Biochemist: The target is a polymerase beta nucleotidyltransferase domain-containing protein from an unclassified Comamonas, possibly just one domain: MWGYARFTELGLLIQVAAQVKTDMTLINIQQLKEIGPEIRAMALTHGCINPRIFGSVASGSNMASSDIDIVIDALPGTSLLAIIRLEAALQERFQLPFQVLTAKSLPIAWRNKALATAVSI

The starting nanobody, numbered sequentially: QVQLQESGGGLVQAGGSLRLSCAASGNTSSILSMGWYRQAPGKEREFVAGILRRFISYADSVKGRFTISRDNAKNTVYLQMNSLKPEDTAVYYCAARLRLTLQRYWGQGTQVTVSS

Here is the predicted structure of the unmutated complex.
């Protein structure tokens, strides 16, 4: 069972958990945009900019169990460890299954198409 | 660490069909994309088909004949190969790419031989 949790009127999308294996709340792009300013701030602290939602959440075809793919650009000098720490920080802060991607990690064959469907937050 | 295990190769007559499987194990939550490559004797390894989330891509030479699919519960990717031609004869390799690296992980390969 997941509930809607308020966080400073930003429309925080934290599921209030009992650890319920079968109870899941669908996340949509508008709810993610509401926490976008905090995501941008956290990304910047880790040397990352331009967070965009990618994948099934961006298209509205996600299932309740879907990961939330977030594509970022790493600033020069940003380590892989910093990006891994950003992912962990987002998961902990929002209790959502964020998975961080970099634009450069997308294979060239899909990169332009994937980025064209990504939604800025 | 990710390990990839291919299966399903073999000998088939032209016009026939085969279904390849690639089971991933280990740190599978880090996988961004999976796909199939092939290498014929004396030739370079070439892309066949790939899947990244819901995006699918095929080499032009296999479009309409091959279908890639994924079973997320089993961390397994399939290649359904129909209307096989002798020129499809090759060792087929499964590949995976992790979310944050440019490196690819490879399986050991499975032989597909299409006789005329």
């Amino acid at each position: 069972m997941w509930g809607y949790a308020r966080f400073t009127e930003l429309g925080l999308l934290i599921q209030v958990a009992a650890q319920v294996k079968t109870d899941m709340t669908l996340i949509n792009i508008q709810q993610l945009k509401e926490i976008g300013p905090e995501i941008r701030a956290m990304a910047l602290t880790h040397g990352c900019i331009n967070p965009r939602i990618f994948g099934s959440v961006a298209s509205g075809s996600n299932m309740a169990s879907s990961d939330i793919d977030i594509v970022i650009d790493a600033l020069p000098g940003t380590s892989l460890l910093a990006i891994i720490r950003l992912e962990a920080a987002l998961q902990e802060r929002f209790q959502l299954p964020f998975q961080v991607l970099t634009a450069k990690s997308l294979p060239i064959a899909w990169r332009n198409k994937a980025l064209a469907t990504a939604v800025s937050i | 660490q990710v390990q990839l295990q291919e299966s399903g190769g073999g000998l088939v007559q032209a016009g026939g069909s085969l279904r390849l499987s690639c089971a991933a194990s280990g740190n599978t939550s880090s996988i961004l994309s999976m796909g199939w490559y092939r290498q014929a004797p004396g030739k370079e390894r070439e892309f066949v088909a790939g899947i990244l989330r819901r995006f699918i891509s095929y080499a032009d030479s296999v479009k309409g004949r091959f279908t890639i699919s994924r079973d997320n519960a089993k961390n397994t990717v399939y290649l359904q190969m129909n209307s096989l031609k002798p020129e499809d004869t090759a060792v087929y390799y499964c590949a995976a790419r992790l979310r944050l690296t440019l490196q690819r992980y490879w399986g050991q390969g499975t032989q597909v031989t299409v006789s005329s």

Structural biologist: Every structure and binding outcome here is computed, not measured.

Biochemist: The first design replaces nanobody Arg54 with Gly in CDR2 and Leu100 with Ile in CDR3. Gain, loss or neutral?

Structural biologist: A predicted gain, so both carry forward. Gly54 gives up a hydrogen bond to target Ser59. Ile100 keeps leucine's contacts with target Leu80 and Ile83 and adds Ile84, while nanobody Phe55 reaches target Thr117. Isoleucine's branching may suit that hydrophobic helix, but this pair cannot assign credit.

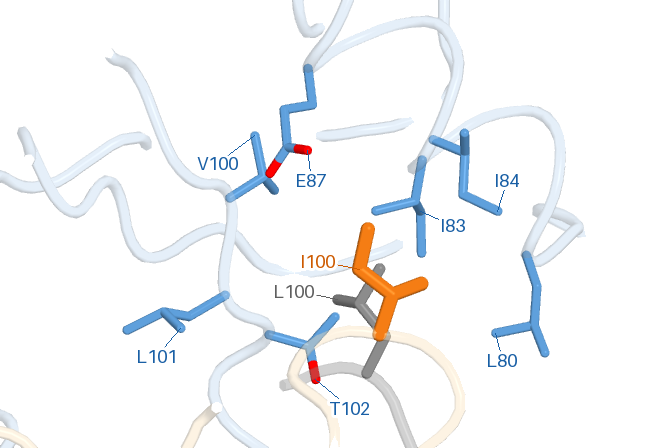
Leu100 to Ile near target Leu80, Ile83 and Ile84, with the old side chain gray, the new orange and target residues blue. Dashes in these pictures mark polar contacts in a single prediction; the description keeps to bonds found in a majority of the models.

Biochemist: Ser29 to Arg, in CDR1: keep or toss?

Structural biologist: Either; predicted binding is about the same, so the incumbent stays. The backbone hydrogen bond to target Gln99 persists, and arginine adds a salt bridge to target Asp67. Perhaps giving up water and flexibility offsets that attraction.

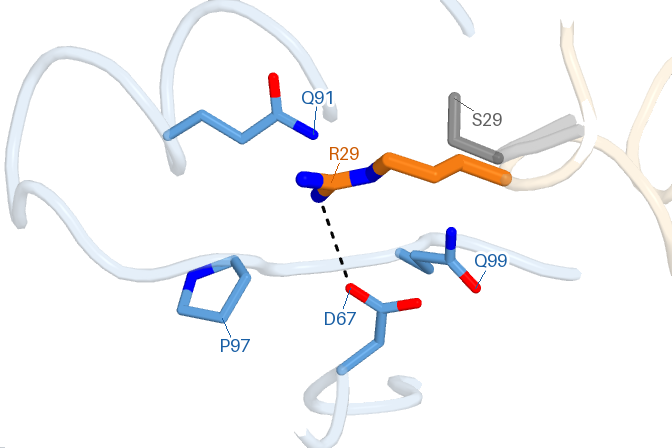
Ser29 to Arg beside target Asp67 and Gln99.

Biochemist: Claim: Leu52 to Tyr, in CDR2, beats the incumbent. Agree?

Structural biologist: Disagree; it is predicted to bind far worse. Leucine nestles against target Phe54, Leu106, Pro107 and Trp110, whereas the tyrosine design finds no reliable placement. A larger ring with a polar tip probably fits this nonpolar patch poorly.

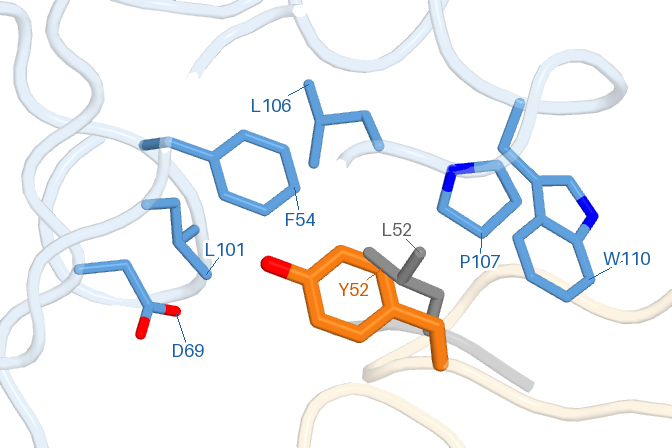
Leu52 to Tyr among target Phe54, Leu106, Pro107 and Trp110.

Biochemist: Which way do Arg99 to Val and Ile100 to Met, both in CDR3, move binding?

Structural biologist: Sharply downward in the prediction, with no dependable docking. Arg99 makes a salt bridge to target Glu87, lies against target Gln99 and Leu101, and hydrogen bonds to the target's Val100 backbone. Valine lacks that charge and reach, and methionine changes the shape offered to the target helix. Either could be responsible.

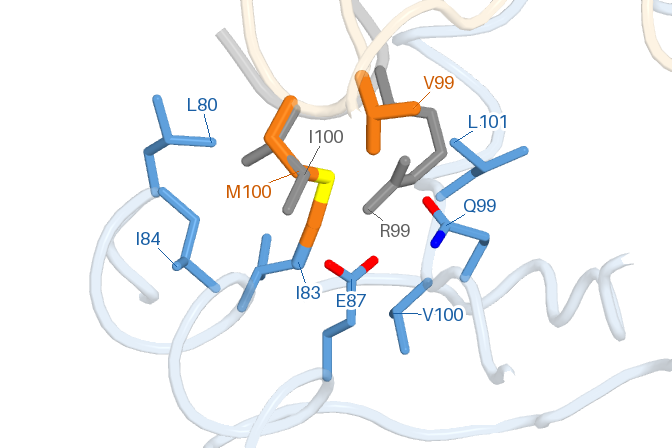
Arg99 to Val and Ile100 to Met near target Ile83, Ile84 and Glu87.

Biochemist: With Ser57 to Lys in CDR2 and Leu102 to Gly in CDR3, would the nanobody lose grip?

Structural biologist: No, its modelled grip tightens, and both join the incumbent. Lys57 rests on target Trp110 as serine did, while Gly102 only grazes target Ser105, where leucine packed. Nanobody Leu32 gains target Leu106, Arg97 gains target Pro107, and Arg99 pairs backbones with target Thr102, though Ile100 loses target Ile84. Glycine may let the loop settle differently, but lysine could contribute too.

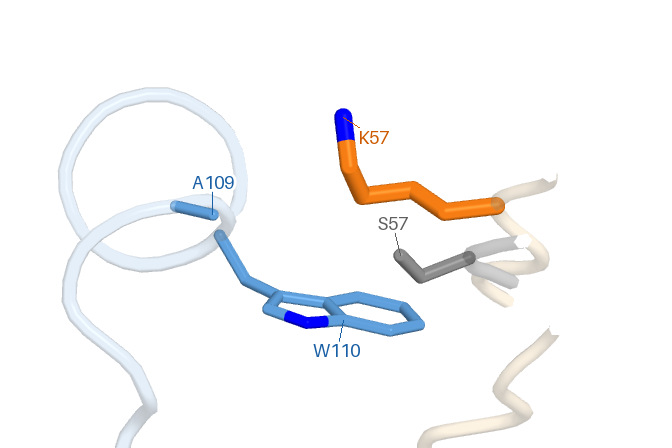
Ser57 to Lys beside target Ala109 and Trp110.

Biochemist: How would you label Arg97 to Gln with Ile100 to Val, both in CDR3?

Structural biologist: A large predicted loss. Gln97 keeps target Pro107 and adds a hydrogen bond to the target's Ser105 backbone. The shorter valine retains target Ile83 and Thr102 but loses Leu80. Nanobody Ser29 and Leu32 also shed contacts, while Lys57 gains target Ala109. Thinner hydrophobic packing is one possible cause.

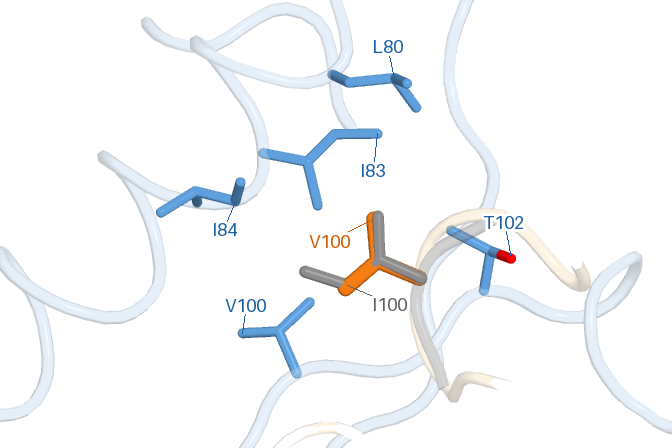
Ile100 to Val near target Leu80, Ile83 and Thr102.

Biochemist: Arg99 to Tyr plus Ile100 to Phe: keep or toss?

Structural biologist: Toss; computed binding is much worse, and the complex is left uncertain. Tyrosine cannot reproduce the salt bridge to target Glu87, and phenylalanine may be too bulky against target Leu80 and Ile83. I cannot separate the effects.

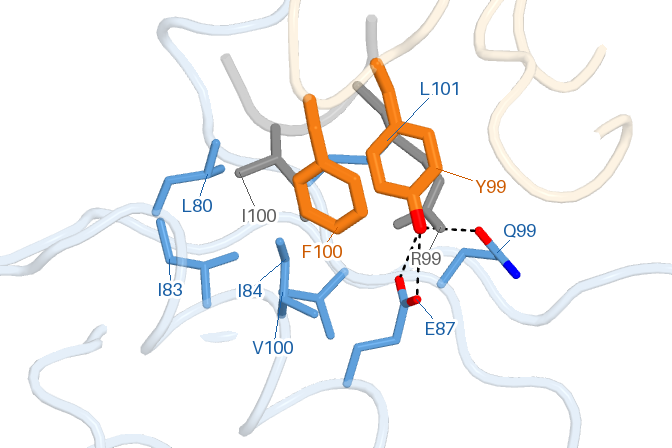
Arg99 to Tyr and Ile100 to Phe near target Leu80, Ile83 and Glu87.

Biochemist: Suppose I claim that Leu32 to Val, in CDR1, with Ile100 to Gly binds better.

Structural biologist: I disagree; the prediction is far worse and gives no trustworthy arrangement. Leu32 covers target Leu101, Ser105 and Leu106, and Ile100 covers target Leu80 and Ile83. Shrinking both probably removes too much nonpolar contact.

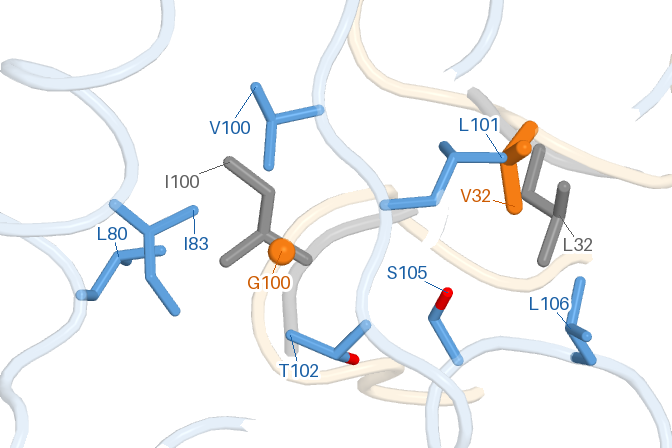
Leu32 to Val and Ile100 to Gly near target Ile83, Leu101 and Leu106.

Biochemist: In what direction do Leu52 to Phe and Gly102 to Arg take binding?

Structural biologist: Downward, as modelled. Phe52 keeps leucine's partners, but nanobody Phe55 loses target Phe54, and Leu32 trades target Ser105 and Leu106 for Pro107. Arg102 leans on target Ser105, bringing its positive charge near target Arg111. Crowding, repulsion or both could explain it.

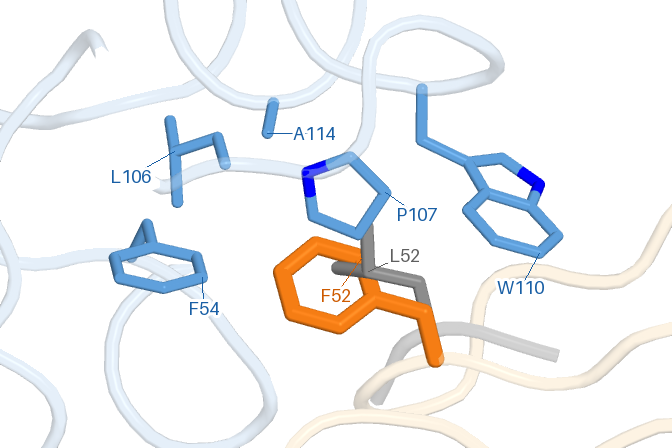
Leu52 to Phe among target Phe54, Leu106, Pro107 and Trp110.

Biochemist: Does Thr101 to Ser, in CDR3, loosen the grip?

Structural biologist: No, the predicted grip tightens, and Ser101 enters the incumbent. Serine touches target Leu80 just as threonine did. Neighbouring Ile100 trades target Leu80 for Ile84, and the backbones of Ile100 and Gly102 now hydrogen bond to target Ser105. Removing a methyl group seemingly lets the loop seat better.

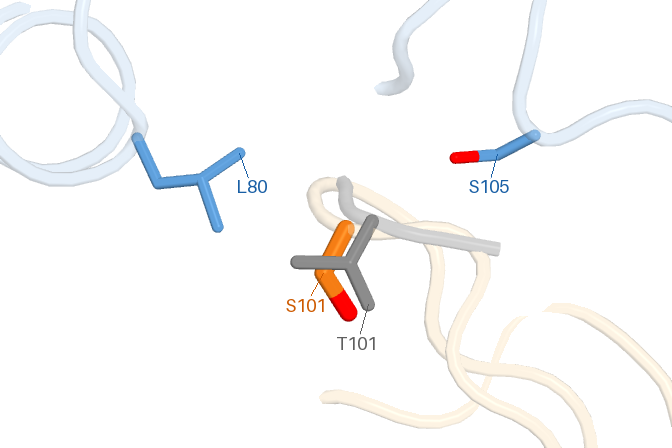
Thr101 to Ser near target Leu80 and Ser105.

Biochemist: Ile100 to Leu with Gln103 to Ala, both in CDR3: gain, loss or neutral?

Structural biologist: A large computed loss. Leu100 meets target Leu80 and Val100 instead of Ile83 and Ile84, and its backbone bonds to target Thr102 and Ser105 vanish. Nanobody Ser101 and Gly102 lose their contacts too. Neither residue at 103 steadily touches the target, so I suspect the leucine, without proof from this pair.

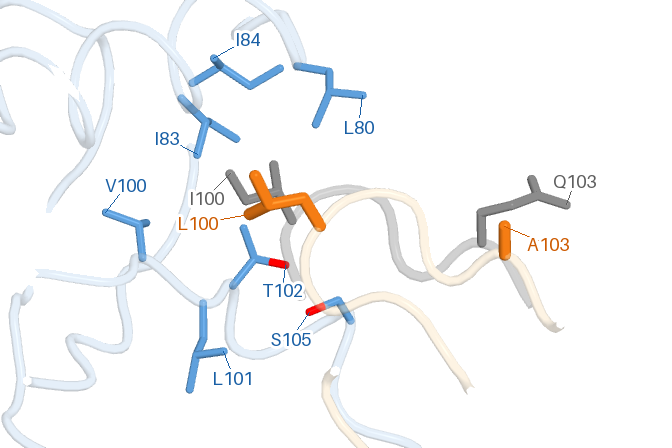
Ile100 to Leu and Gln103 to Ala, with target Leu80, Ile83, Val100 and Ser105.

Biochemist: Keep or toss Leu98 to Pro with Gly102 to Asn, in CDR3?

Structural biologist: Toss; predicted binding falls steeply, with no convincing fit. Leu98 only brushes target Ser105, while Gly102 binds it through the backbone. Proline restricts the backbone and asparagine is less flexible than glycine, so either might distort the loop.

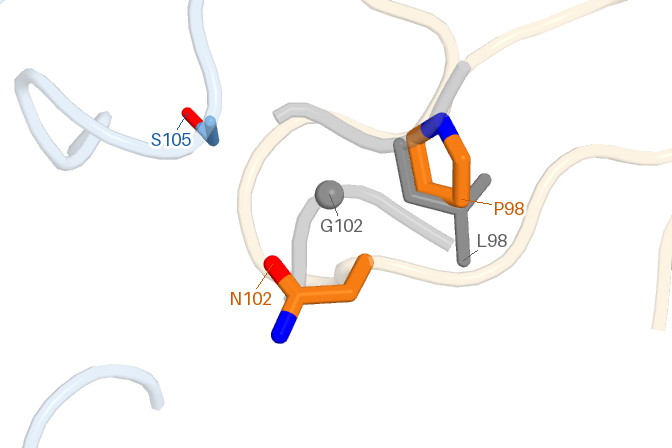
Leu98 to Pro and Gly102 to Asn near target Ser105.

Biochemist: Claim: Leu52 to Phe with Phe55 to Tyr, in CDR2, improves on the incumbent.

Structural biologist: Disagree; it is expected to bind far worse. Phe52 again keeps its partners, but Tyr55 holds only target Phe54 and Trp110, losing Ala114 and Thr117. In CDR3, Arg97 leaves target Pro107, and Ile100 and Gly102 release target Ser105. The extra bulk may shift the nanobody, though neither replacement is isolated.

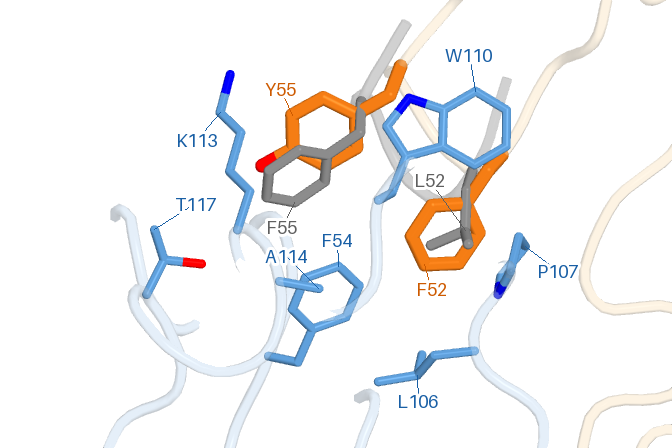
Leu52 to Phe and Phe55 to Tyr near target Phe54, Trp110, Ala114 and Thr117.

Biochemist: Where does binding go with Ile51 to Glu, in CDR2, and Arg99 to Lys?

Structural biologist: It stays about level in the prediction, and the incumbent stands. Position 51 hardly touches target Trp110 either way. Lysine preserves the salt bridge to target Glu87 and the backbone bonds to target Thr102 and Ser105, though not the bond to target Val100. A long, positive side chain seems to be what matters.

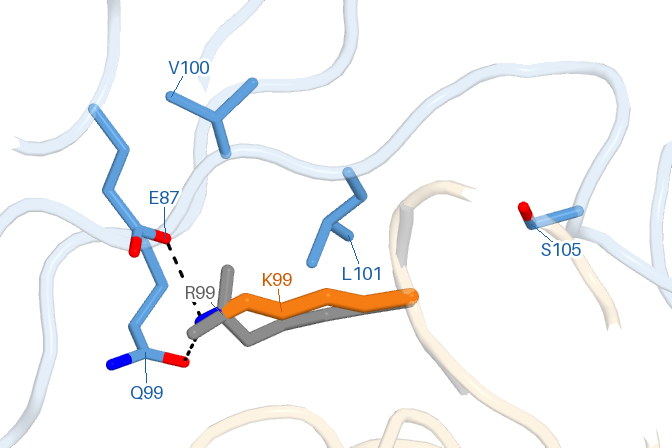
Arg99 to Lys near target Glu87, Gln99 and Leu101.

Biochemist: Would Gly50 to Tyr and Arg53 to Asp, in CDR2, cost grip?

Structural biologist: Yes, the modelled grip loosens greatly. Tyr50 gains packing on target Pro107 and Trp110, but Arg53's salt bridge to target Asp69 becomes a meeting of negative charges, and its contacts with target Phe54 and Gln99 disappear. Repulsion is plausible, though tyrosine may also intrude, since nanobody Arg97 loses target Pro107.

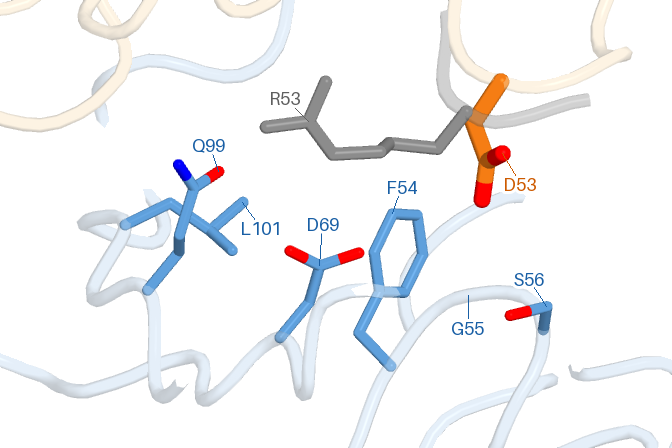
Arg53 to Asp near target Phe54, Asp69 and Gln99.

Biochemist: What label does Leu32 to Gln get?

Structural biologist: A predicted loss. Glutamine keeps target Leu106 and hydrogen bonds to target Ser105, but gives up target Leu101. Nanobody Ile100 and Gly102 lose their own bonds to that serine, so the new amide may compete with CDR3 while providing less hydrophobic cover.

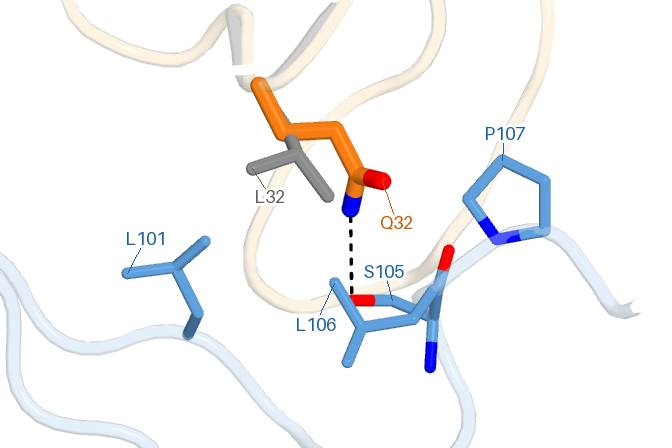
Leu32 to Gln near target Leu101, Ser105 and Leu106.

Biochemist: Arg97 to Phe: keep or toss?

Structural biologist: Toss; computed binding worsens. The ring still meets target Pro107, but nanobody Leu52 loses that proline, and Ile100 and Gly102 let go of target Ser105. A rigid ring perhaps disturbs neighbours that flexible arginine accommodates.

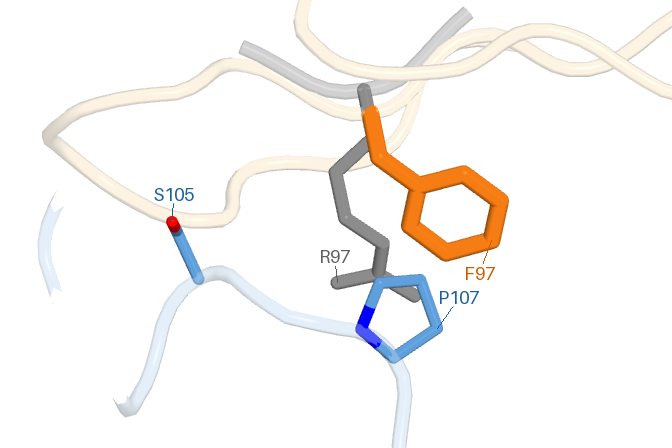
Arg97 to Phe beside target Ser105 and Pro107.

Biochemist: Claim: Leu32 to Phe makes a better binder. Agree?

Structural biologist: Disagree; it is predicted to be far worse. Phenylalanine keeps leucine's contacts and adds target Phe54, but nanobody Arg53 loses that same residue, Phe55 loses target Trp110, and Ser29 loses target Gln99. The ring appears to gain its contact at their expense.

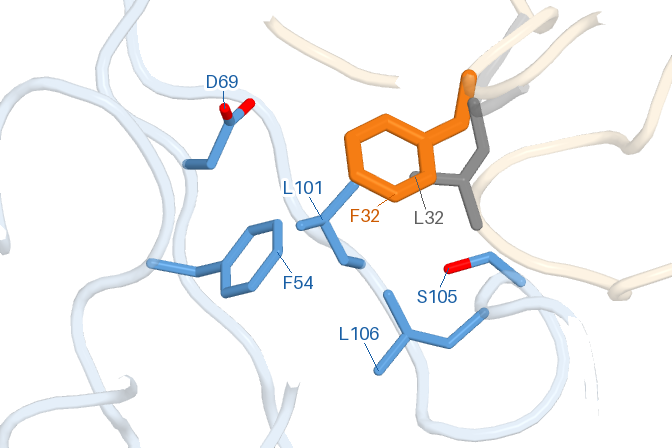
Leu32 to Phe near target Phe54, Leu101 and Leu106.

Biochemist: Which way does Ile100 to Leu move binding on its own?

Structural biologist: Steeply downward, by prediction. Leucine again swaps target Ile83 and Ile84 for Leu80 and Val100, and the bonds from positions 100 and 102 to target Ser105 disappear. This replacement thus suffices for a large loss without Ala103. The two side chains are isomers, so shape probably decides.

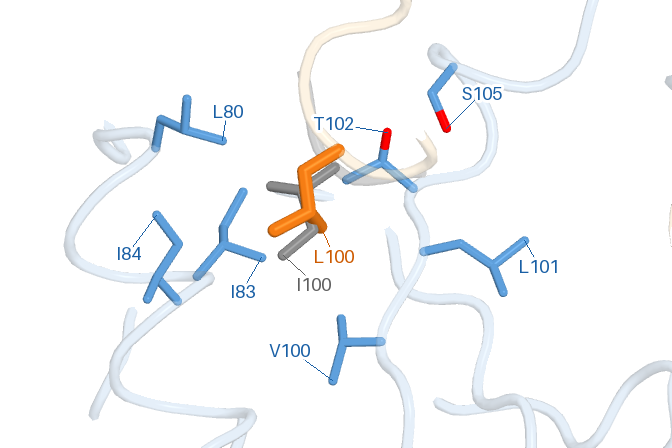
Ile100 to Leu near target Leu80, Ile83, Ile84 and Val100.

Biochemist: Which design is best overall?

Structural biologist: The one carrying Gly54, Lys57, Ile100, Ser101 and Gly102, predicted to bind far better than the start, with a confidently modelled interface: QVQLQESGGGLVQAGGSLRLSCAASGNTSSILSMGWYRQAPGKEREFVAGILRGFIKYADSVKGRFTISRDNAKNTVYLQMNSLKPEDTAVYYCAARLRISGQRYWGQGTQVTVSS

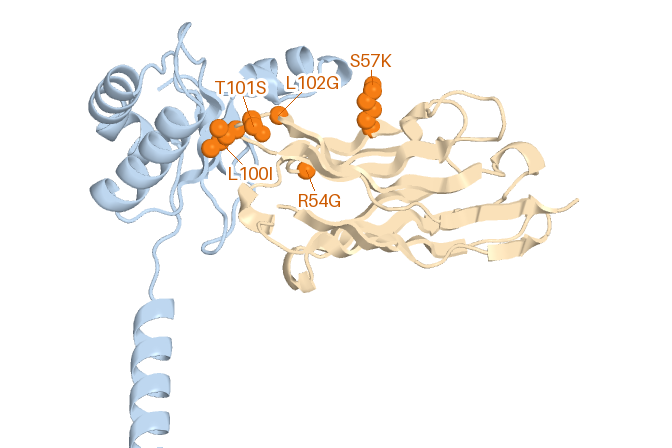
The final complex, target pale blue and nanobody pale orange, with side chains that differ from the start as orange spheres.

Biochemist: What does this target want from a binder?

Structural biologist: The predictions favor closely fitted hydrophobic side chains: Ile100 against target Ile83 and Ile84, Leu32 against target Leu101 and Leu106, and Leu52 and Phe55 around target Phe54 and Trp110. They favor positive charges facing the target's acids, with Arg53 at Asp69 and arginine or lysine at 99 beside Glu87, and arginine at 97 against target Pro107. Small residues at 101 and 102 appear to help the CDR3 backbone bond to target Ser105.

They disfavor aromatic rings at 32, 52 and 97, glutamine at 32 and leucine at 100. Like charges near target Asp69 or Arg111 also look risky, although those come only from paired replacements. Above all, they discourage gaining one contact at the cost of the neighbours' fit.